The target was a recombinase family protein from Kribbella, possibly a single domain of it. Its site combined a helical surface, carrying the nonpolar F67, I71, V100, A103, F104 and Y107, with loops around V63 and G94. The acidic D65 and the polar T68, Q69 and Q75 lay along one side.

Target sequence: MKLVHGDIMEIREKQKPYVAVYIRELPMMSASDFRRARDGLIRFGQSRGLKVDDIFEEKLESVPDAFTQMIAKLQAVKGNVLIIPGVHHLTGLGNHPMEVLAAFHSYGIEILIAGHVE

The binder was a 126-residue nanobody, numbered sequentially along its chain rather than by an antibody convention.

Starting sequence: QVQLVESGGGLVQAGGSLRLSCAASGRTSGIFFIGWFRQAPGKEREIVGAITWRLGLTYYADSVRGRVTISRDYAQNTVYLQMNSLKPEDTAVYYCAASLNARFRRFYPGYEDSYWGQGTQVTVSS

Folding the sequences together gives this model.
């Protein structure tokens, strides 16, 4: 680079965020309900200009295995976003869901709560 | 290498409370989570709960949910297990264990990248 005036302008590199989805199988959720909710989270991300990179699916018997693997990934990657269907998917993780959200916020993880999506 | 030392066990009456400590030393920067386990006489070792090292997020087994709290002092490399409303069936040797691995279902004695303390006895009298 030629320094015409002796100054180097720092070009701020814009990084695509790493986007994860966390969704838990719930006791009254059919397989088709689960697939619909999962696909809805992907569409929710798309509507916000976000491309989902990984989907962490928590089976009833696997709690909290998918959750802990997701945390490991989010901690390894900077500039990340987590999409969840609702705070009730965080029940039993931490002392209560708001504690989980606060911990993620403190660590710099951006959380998007999709709610009822298709 | 990670070394873990439990302390705080003892004899307590039913309905009472007790706080256990797990002090970690060695190469602690690689710890992903620390778990508390217990083993009663003649029974298999079972998980009580766990805490993620950096985020401080907890998980509790259904058998103790609502009666225990796991917390950590990251600066002192120490994890605590606060147990309340103790029952005689809580009598066991309590162990802490550290995992360098995010695979929760593989967190048990003999699993790679898991380190275990020697245990501390908790006895709850009726």
């Amino acid at each position: 680079m030629k320094l015409v005036h002796g100054d180097i302008m720092e070009i701020r590199e814009k990084q695509k965020p790493y986007v994860a989805v966390y969704i838990r199988e719930l006791p009254m959720m059919s397989a088709s309900d689960f697939r619909r909710a999962r696909d809805g989270l992907i569409r929710f991300g798309q509507s916000r200009g976000l491309k989902v990179d990984d989907i962490f699916e928590e089976k009833l018997e696997s709690v909290p295995d998918a959750f802990t693997q997701m945390i490991a990934k989010l901690q390894a990657v900077k500039g990340n976003v987590l999409i969840i269907p609702g705070v009730h998917h965080l029940t039993g993780l931490g002392n209560h869901p708001m504690e989980v959200l606060a911990a993620f916020h403190s660590y710099g993880i951006e959380i998007l709560i999709a709610g009822h999506v298709e | 290498q990670v070394q873990l030392v439990e302390s705080g066990g003892g004899l307590v009456q039913a309905g009472g409370s007790l706080r256990l400590s797990c002090a970690a030393s060695g190469r602690t920067s690689g710890i992903f989570f620390i778990g508390w386990f217990r083993q009663a006489p003649g029974k298999e070792r079972e998980i009580v709960g766990a805490i993620t090292w950096r985020l401080g997020l907890t998980y509790y087994a259904d058998s103790v949910r609502g009666r225990v709290t796991i917390s950590r002092d990251y600066a002192q490399n120490t994890v605590y297990l606060q147990m309340n409303s103790l029952k005689p069936e809580d009598t066991a040797v309590y162990y802490c264990a550290a995992s360098l691995n995010a695979r929760f279902r593989r967190f048990y004695p003999g699993y790679e990248d898991s380190y275990w303390g020697q245990g501390t006895q908790v006895t709850v009298s009726s």

Binding was never measured; every structure and outcome here is a computed prediction. Each mutant was built on the baseline, the best design up to that point, and compared with it.

The first mutant combined R54->G in CDR2 with F104->L in CDR3. The binder's R54 had rested against target Q75, while its F104 lay on target P64 and D65, with a backbone hydrogen bond to D65. These swaps were predicted to compromise affinity severely. No reliable pose emerged. Glycine may have loosened CDR2, but the two effects could not be separated.

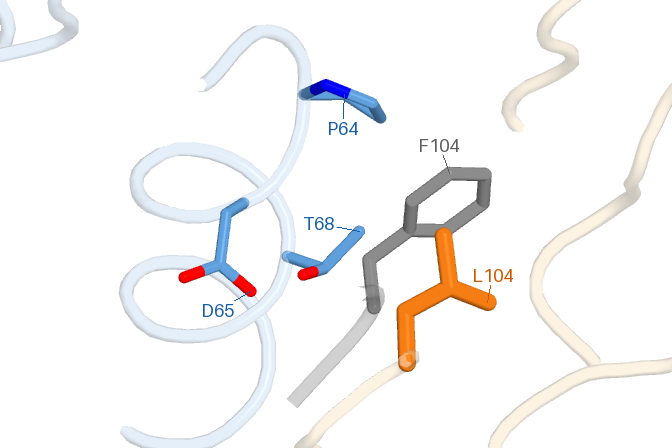
F104->L laid onto the baseline's pose near P64, D65 and T68, with the old side chain gray, the new one orange and target residues blue. Here and below, any dashes link polar atoms that lie close in one sampled model; the text goes by what most predictions agree on, which may be fewer bonds.

The next mutant carried F32->L in CDR1 and L55->I in CDR2. F32 had covered target T68, I71 and A72, and L55 had nestled among target I71, F104 and Y107. Modelled binding was impaired, and the placement became uncertain. Both swaps kept a hydrocarbon side chain, so shape may have mattered beyond hydrophobicity.

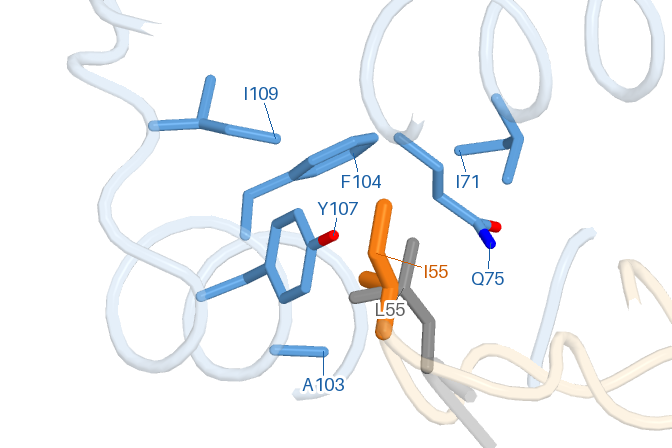
L55->I beside target I71, F104 and Y107.

L55->V was paired with F104->E, altering the binder's contacts with the nonpolar patch at target I71 and with target P64 and D65. The predicted affinity trailed that of the baseline by a wide margin, with no dependable pose. Valine has less reach than leucine, and glutamate could have been repelled by D65; either might have been responsible.

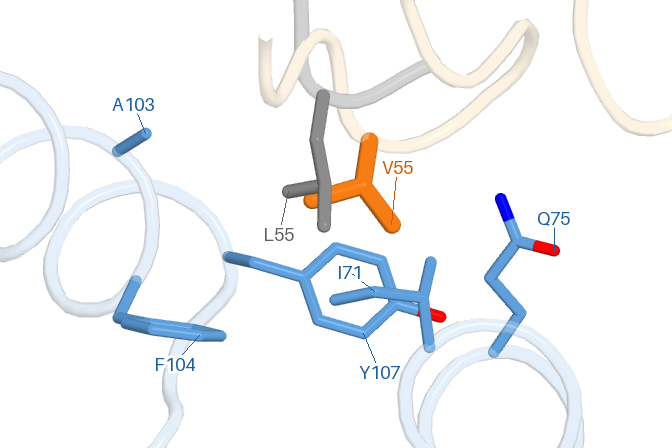
L55->V beside target I71, A103, F104 and Y107.

The same two binder residues were replaced by aromatics in L55->F and F104->Y. The binder bearing them greatly underperformed the baseline in the model and could not be placed with confidence. A rigid ring might have crowded the patch, or the added hydroxyl might have lacked a partner.

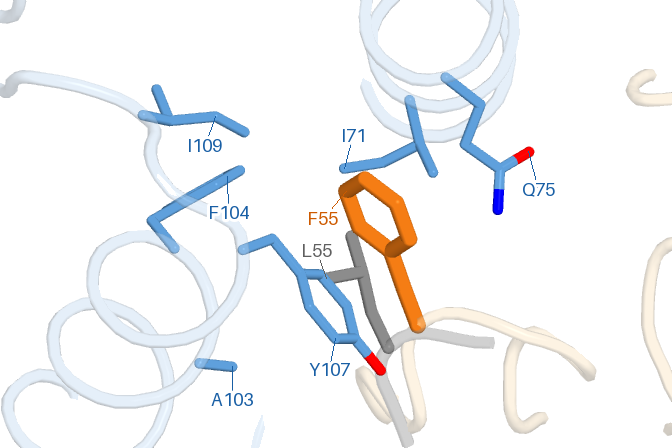
L55->F among target I71, F104, Y107 and I109.

S114->D changed a CDR3 serine that had no consistent contact with the target. The swap was predicted to weaken affinity sharply, and the pose was no longer well defined. Interface contacts did not explain this, though the new charge could have disturbed the loop's conformation.

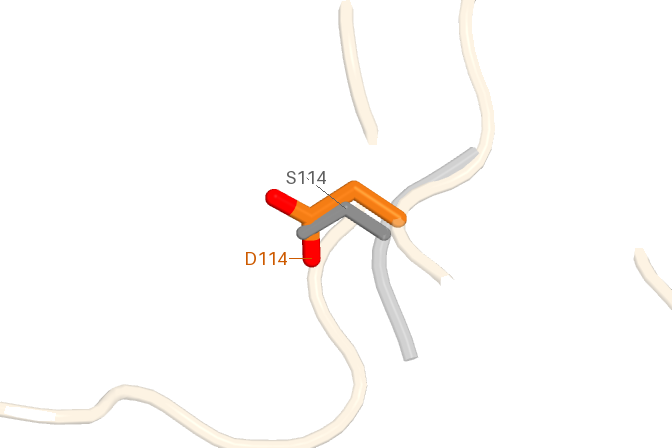
S114->D laid onto the baseline's pose, with no target residue near enough to draw.

Y59->F in CDR2 came with F104->K. Both original binder rings had touched target P64, with Y59 also reaching V63. Computed binding was badly impaired, leaving no trustworthy pose. Although lysine might seem a match for target D65, it placed a charge where a nonpolar group had met proline. The missing tyrosine hydroxyl could also have contributed.

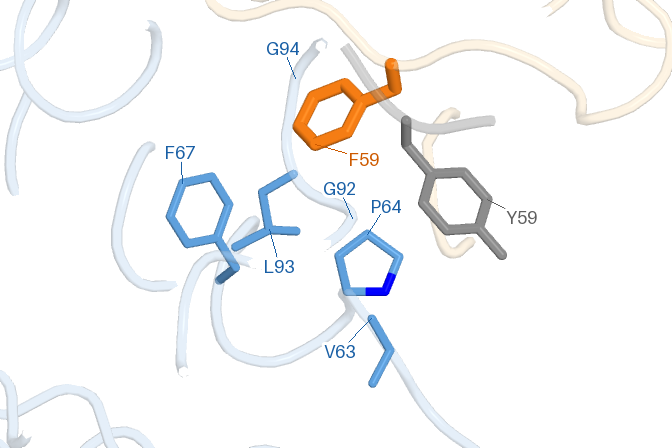
Y59->F near target V63, P64, F67 and L93.

L55->A, on its own, trimmed the leucine that had met target I71, F104 and Y107. The expected affinity fell far below the baseline's, and no convincing pose was found. A methyl group probably could not fill the space between those residues, suggesting that the patch needed a substantial side chain.

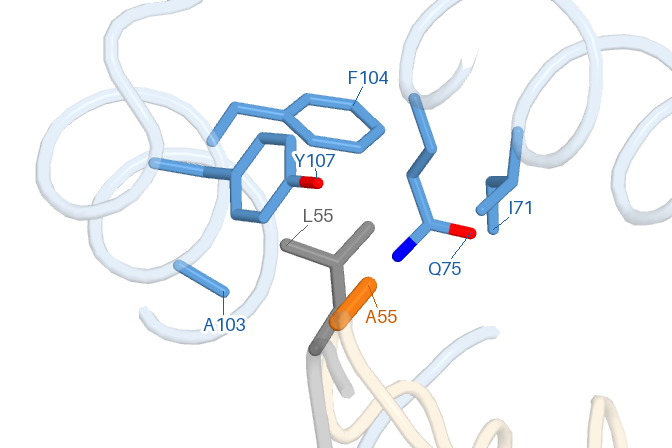
L55->A laid onto the baseline's pose, facing target I71, F104 and Y107.

F32->L returned alongside Y59->W, changing the binder rings that had lain over the target's T68 to A72 stretch and its V63 and P64. This binder performed much worse than the baseline in the prediction, and its position was unresolved. Both mutants containing F32->L had now lost ground, which cast suspicion on removing that ring, although the swap was never isolated.

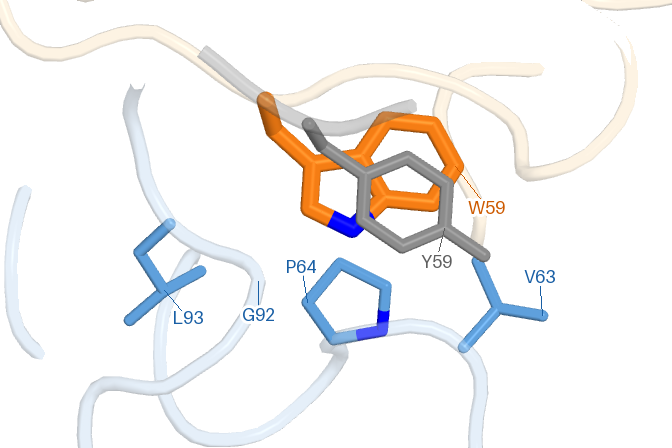
Y59->W near target V63, P64, G92 and L93.

R103->G and R105->Y removed two CDR3 arginines. R103 had only grazed target D65, whereas R105 had touched S62 and D65, hydrogen-bonded to the backbone of E61 and V63, and bonded to D65 through its own backbone. The swaps were predicted to compromise affinity heavily, and gave no credible pose. Losing positive charge beside an acidic stretch was a plausible cause, as was the flexibility of glycine.

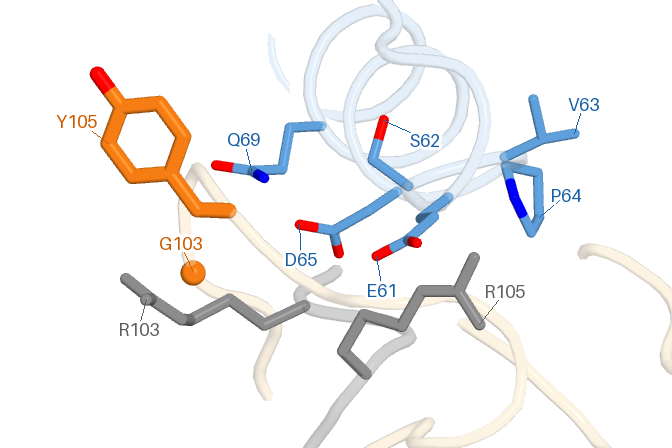
R103->G and R105->Y laid onto the baseline's pose along target E61 to D65 and Q69.

L55->M was combined with F104->L, again changing the binder residues facing target I71 and P64. Predicted binding improved, and this mutant became the baseline. M55 kept the leucine's partners and added target Q75, while L104 lay on V63 and P64 and retained the backbone bond to D65. Binder R103 gained a hydrogen bond to Q69, and R105 formed a salt bridge with D65 while releasing E61 and S62.

Methionine's long, flexible chain may have fitted the patch better than the branched or rigid alternatives, though neither swap could take sole credit. Since F104->L was tolerated here, R54->G became the likelier liability in the first mutant.

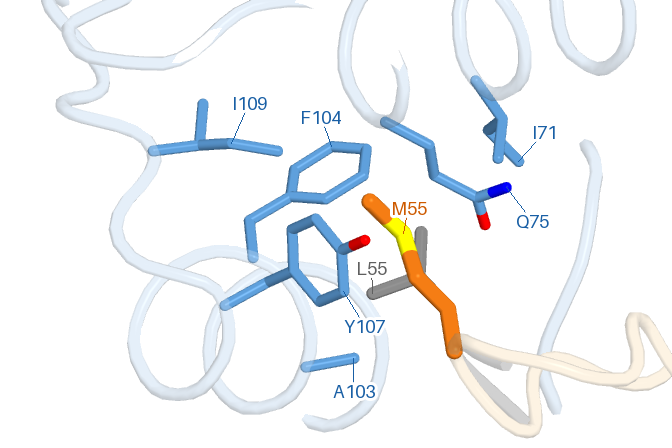
L55->M among target I71, Q75, F104 and Y107.

T52->I replaced a CDR2 threonine that had just brushed target L93. The modelled affinity exceeded that of the baseline, and the swap was carried forward. I52 settled against target I71, binder M55 reached A103, and Y59 contacted V63. Contacts from R54 and M55 to target Q75 lapsed, as did the R105 salt bridge. Exchanging a hydroxyl for hydrocarbon beside I71 probably buried enough nonpolar surface to outweigh those losses.

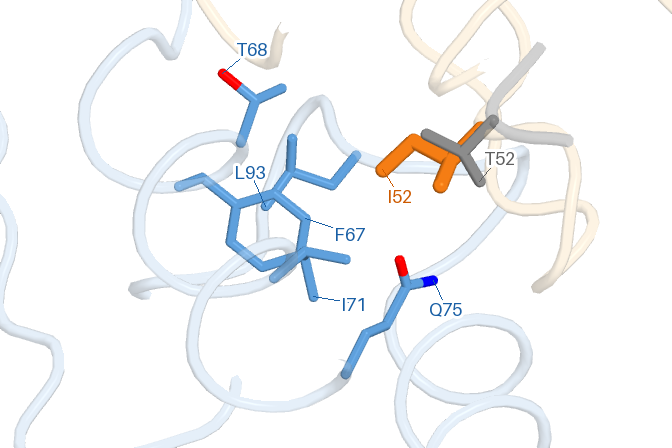
T52->I near target F67, I71 and L93.

I34->M in CDR1 was joined by R103->S. I34 had made no lasting target contact, while R103 by now formed a salt bridge with target D65 and leaned on Q69. The binder was predicted to perform like the baseline, which was retained. M34 stayed out of the interface, S103 hydrogen-bonded to D65, and binder Y59 lost V63. R105 took over the salt bridge, which suggested that either arginine could serve the aspartate.

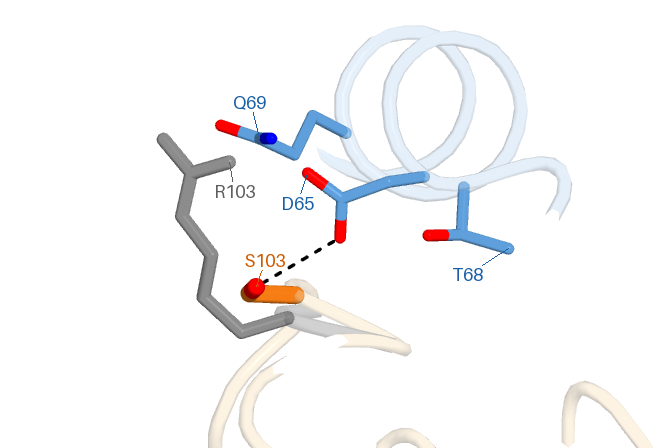
R103->S near target D65, T68 and Q69.

L57->W in CDR2 accompanied A102->S in CDR3. L57 had sat against target F67, V100 and A103; A102 had touched T68 and Q69 and bonded to both through its backbone. These swaps were predicted to cut affinity drastically. W57 spread across target F67, T68, I71, L93 and V100 and bonded to the L93 backbone, while S102 kept only the T68 bond. Despite new binder contacts with N95, G94 and D65, the backbone pairing of binder T58 with G94 disappeared, as did Y59's contact with V63. The bulky indole may have displaced CDR2, though the serine could have shared the blame.

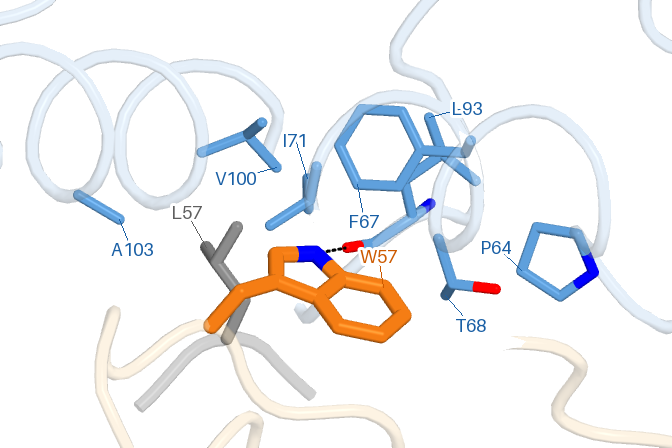
L57->W among target F67, I71, L93 and V100.

A102->P was tried with R103->S, changing the binder residues that had engaged target T68, Q69 and D65. Modelled binding was preserved, and the baseline stood. P102 kept the backbone bond to T68 and touched A72 instead of Q69. S103 again bonded to D65, with R105 supplying the salt bridge. The Q69 contacts thus appeared dispensable.

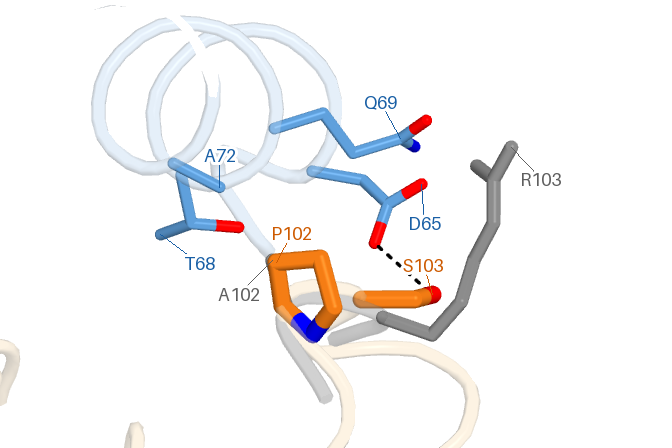
A102->P and R103->S beside target D65, T68, Q69 and A72.

T58->Q and Y59->W altered neighbors in CDR2. T58 had paired backbone to backbone with target G94, and Y59 had covered V63 and P64 while bonding to the S62 backbone. The predicted affinity surpassed the baseline's, and both swaps were kept. Q58 preserved the pairing and also packed against G94, while W59 covered V63 and P64 without the S62 bond. Binder R54 regained Q75, and R105 its salt bridge. Broader coverage of the two loops may have helped, although the swaps' shares were unknown. Y59->W had earlier fared poorly with F32->L, so its accompanying changes evidently mattered.

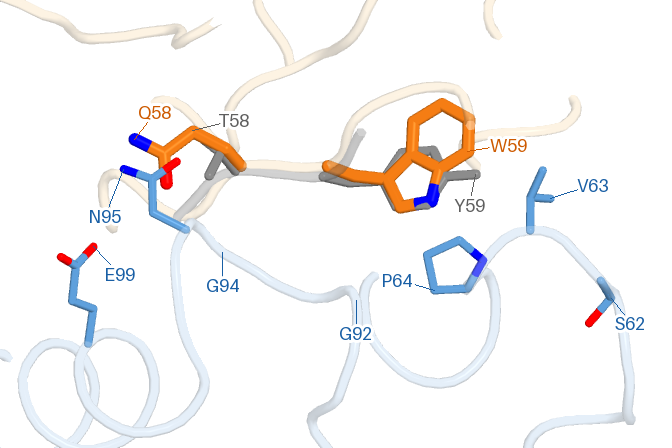
T58->Q and Y59->W near target V63, P64 and G94.

L57->V was combined with R105->K. L57 had contacted target F67, V100 and A103, and R105 had lain along V63 and D65, holding the latter by a backbone bond and a salt bridge. This binder matched the baseline in the model and did not replace it. V57 gave up only A103, while K105 kept the packing and backbone bond but moved its salt bridge to target E61. Conserving nonpolar character at one position and charge at the other apparently sufficed.

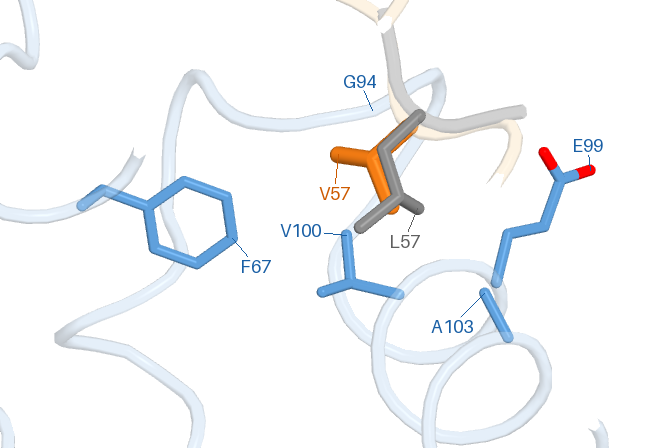
L57->V near target F67, V100 and A103.

The best design carried T52->I, L55->M, T58->Q, Y59->W and F104->L. It had a confidently modelled interface and was predicted to bind far better than the starting nanobody.

Final sequence: QVQLVESGGGLVQAGGSLRLSCAASGRTSGIFFIGWFRQAPGKEREIVGAIIWRMGLQWYADSVRGRVTISRDYAQNTVYLQMNSLKPEDTAVYYCAASLNARLRRFYPGYEDSYWGQGTQVTVSS

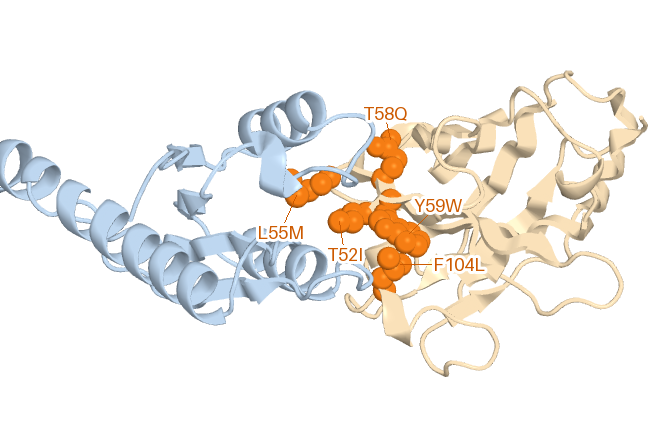
The final complex, with the target pale blue, the binder pale orange and side chains differing from the start as orange spheres.

For this target, the predictions favored well-fitted nonpolar side chains around I71 and the adjoining helix: phenylalanine at binder position 32, isoleucine at 52, methionine at 55, and leucine or valine at 57. The target's V63 and P64 suited tryptophan at binder position 59 and leucine at 104. Binder backbone bonds from 58 to G94, 102 to T68 and 104 and 105 to D65 accompanied this packing, with a positive side chain at 105 facing D65 or E61. Binder position 103 tolerated serine, and 102 proline.

The predictions most clearly disfavored alanine at binder position 55 and aspartate at 114. With less certainty, because the swaps came in pairs, they also argued against glycine at 54, losing the ring at 32, tryptophan at 57, a charge at 104, and removing both positive charges at 103 and 105.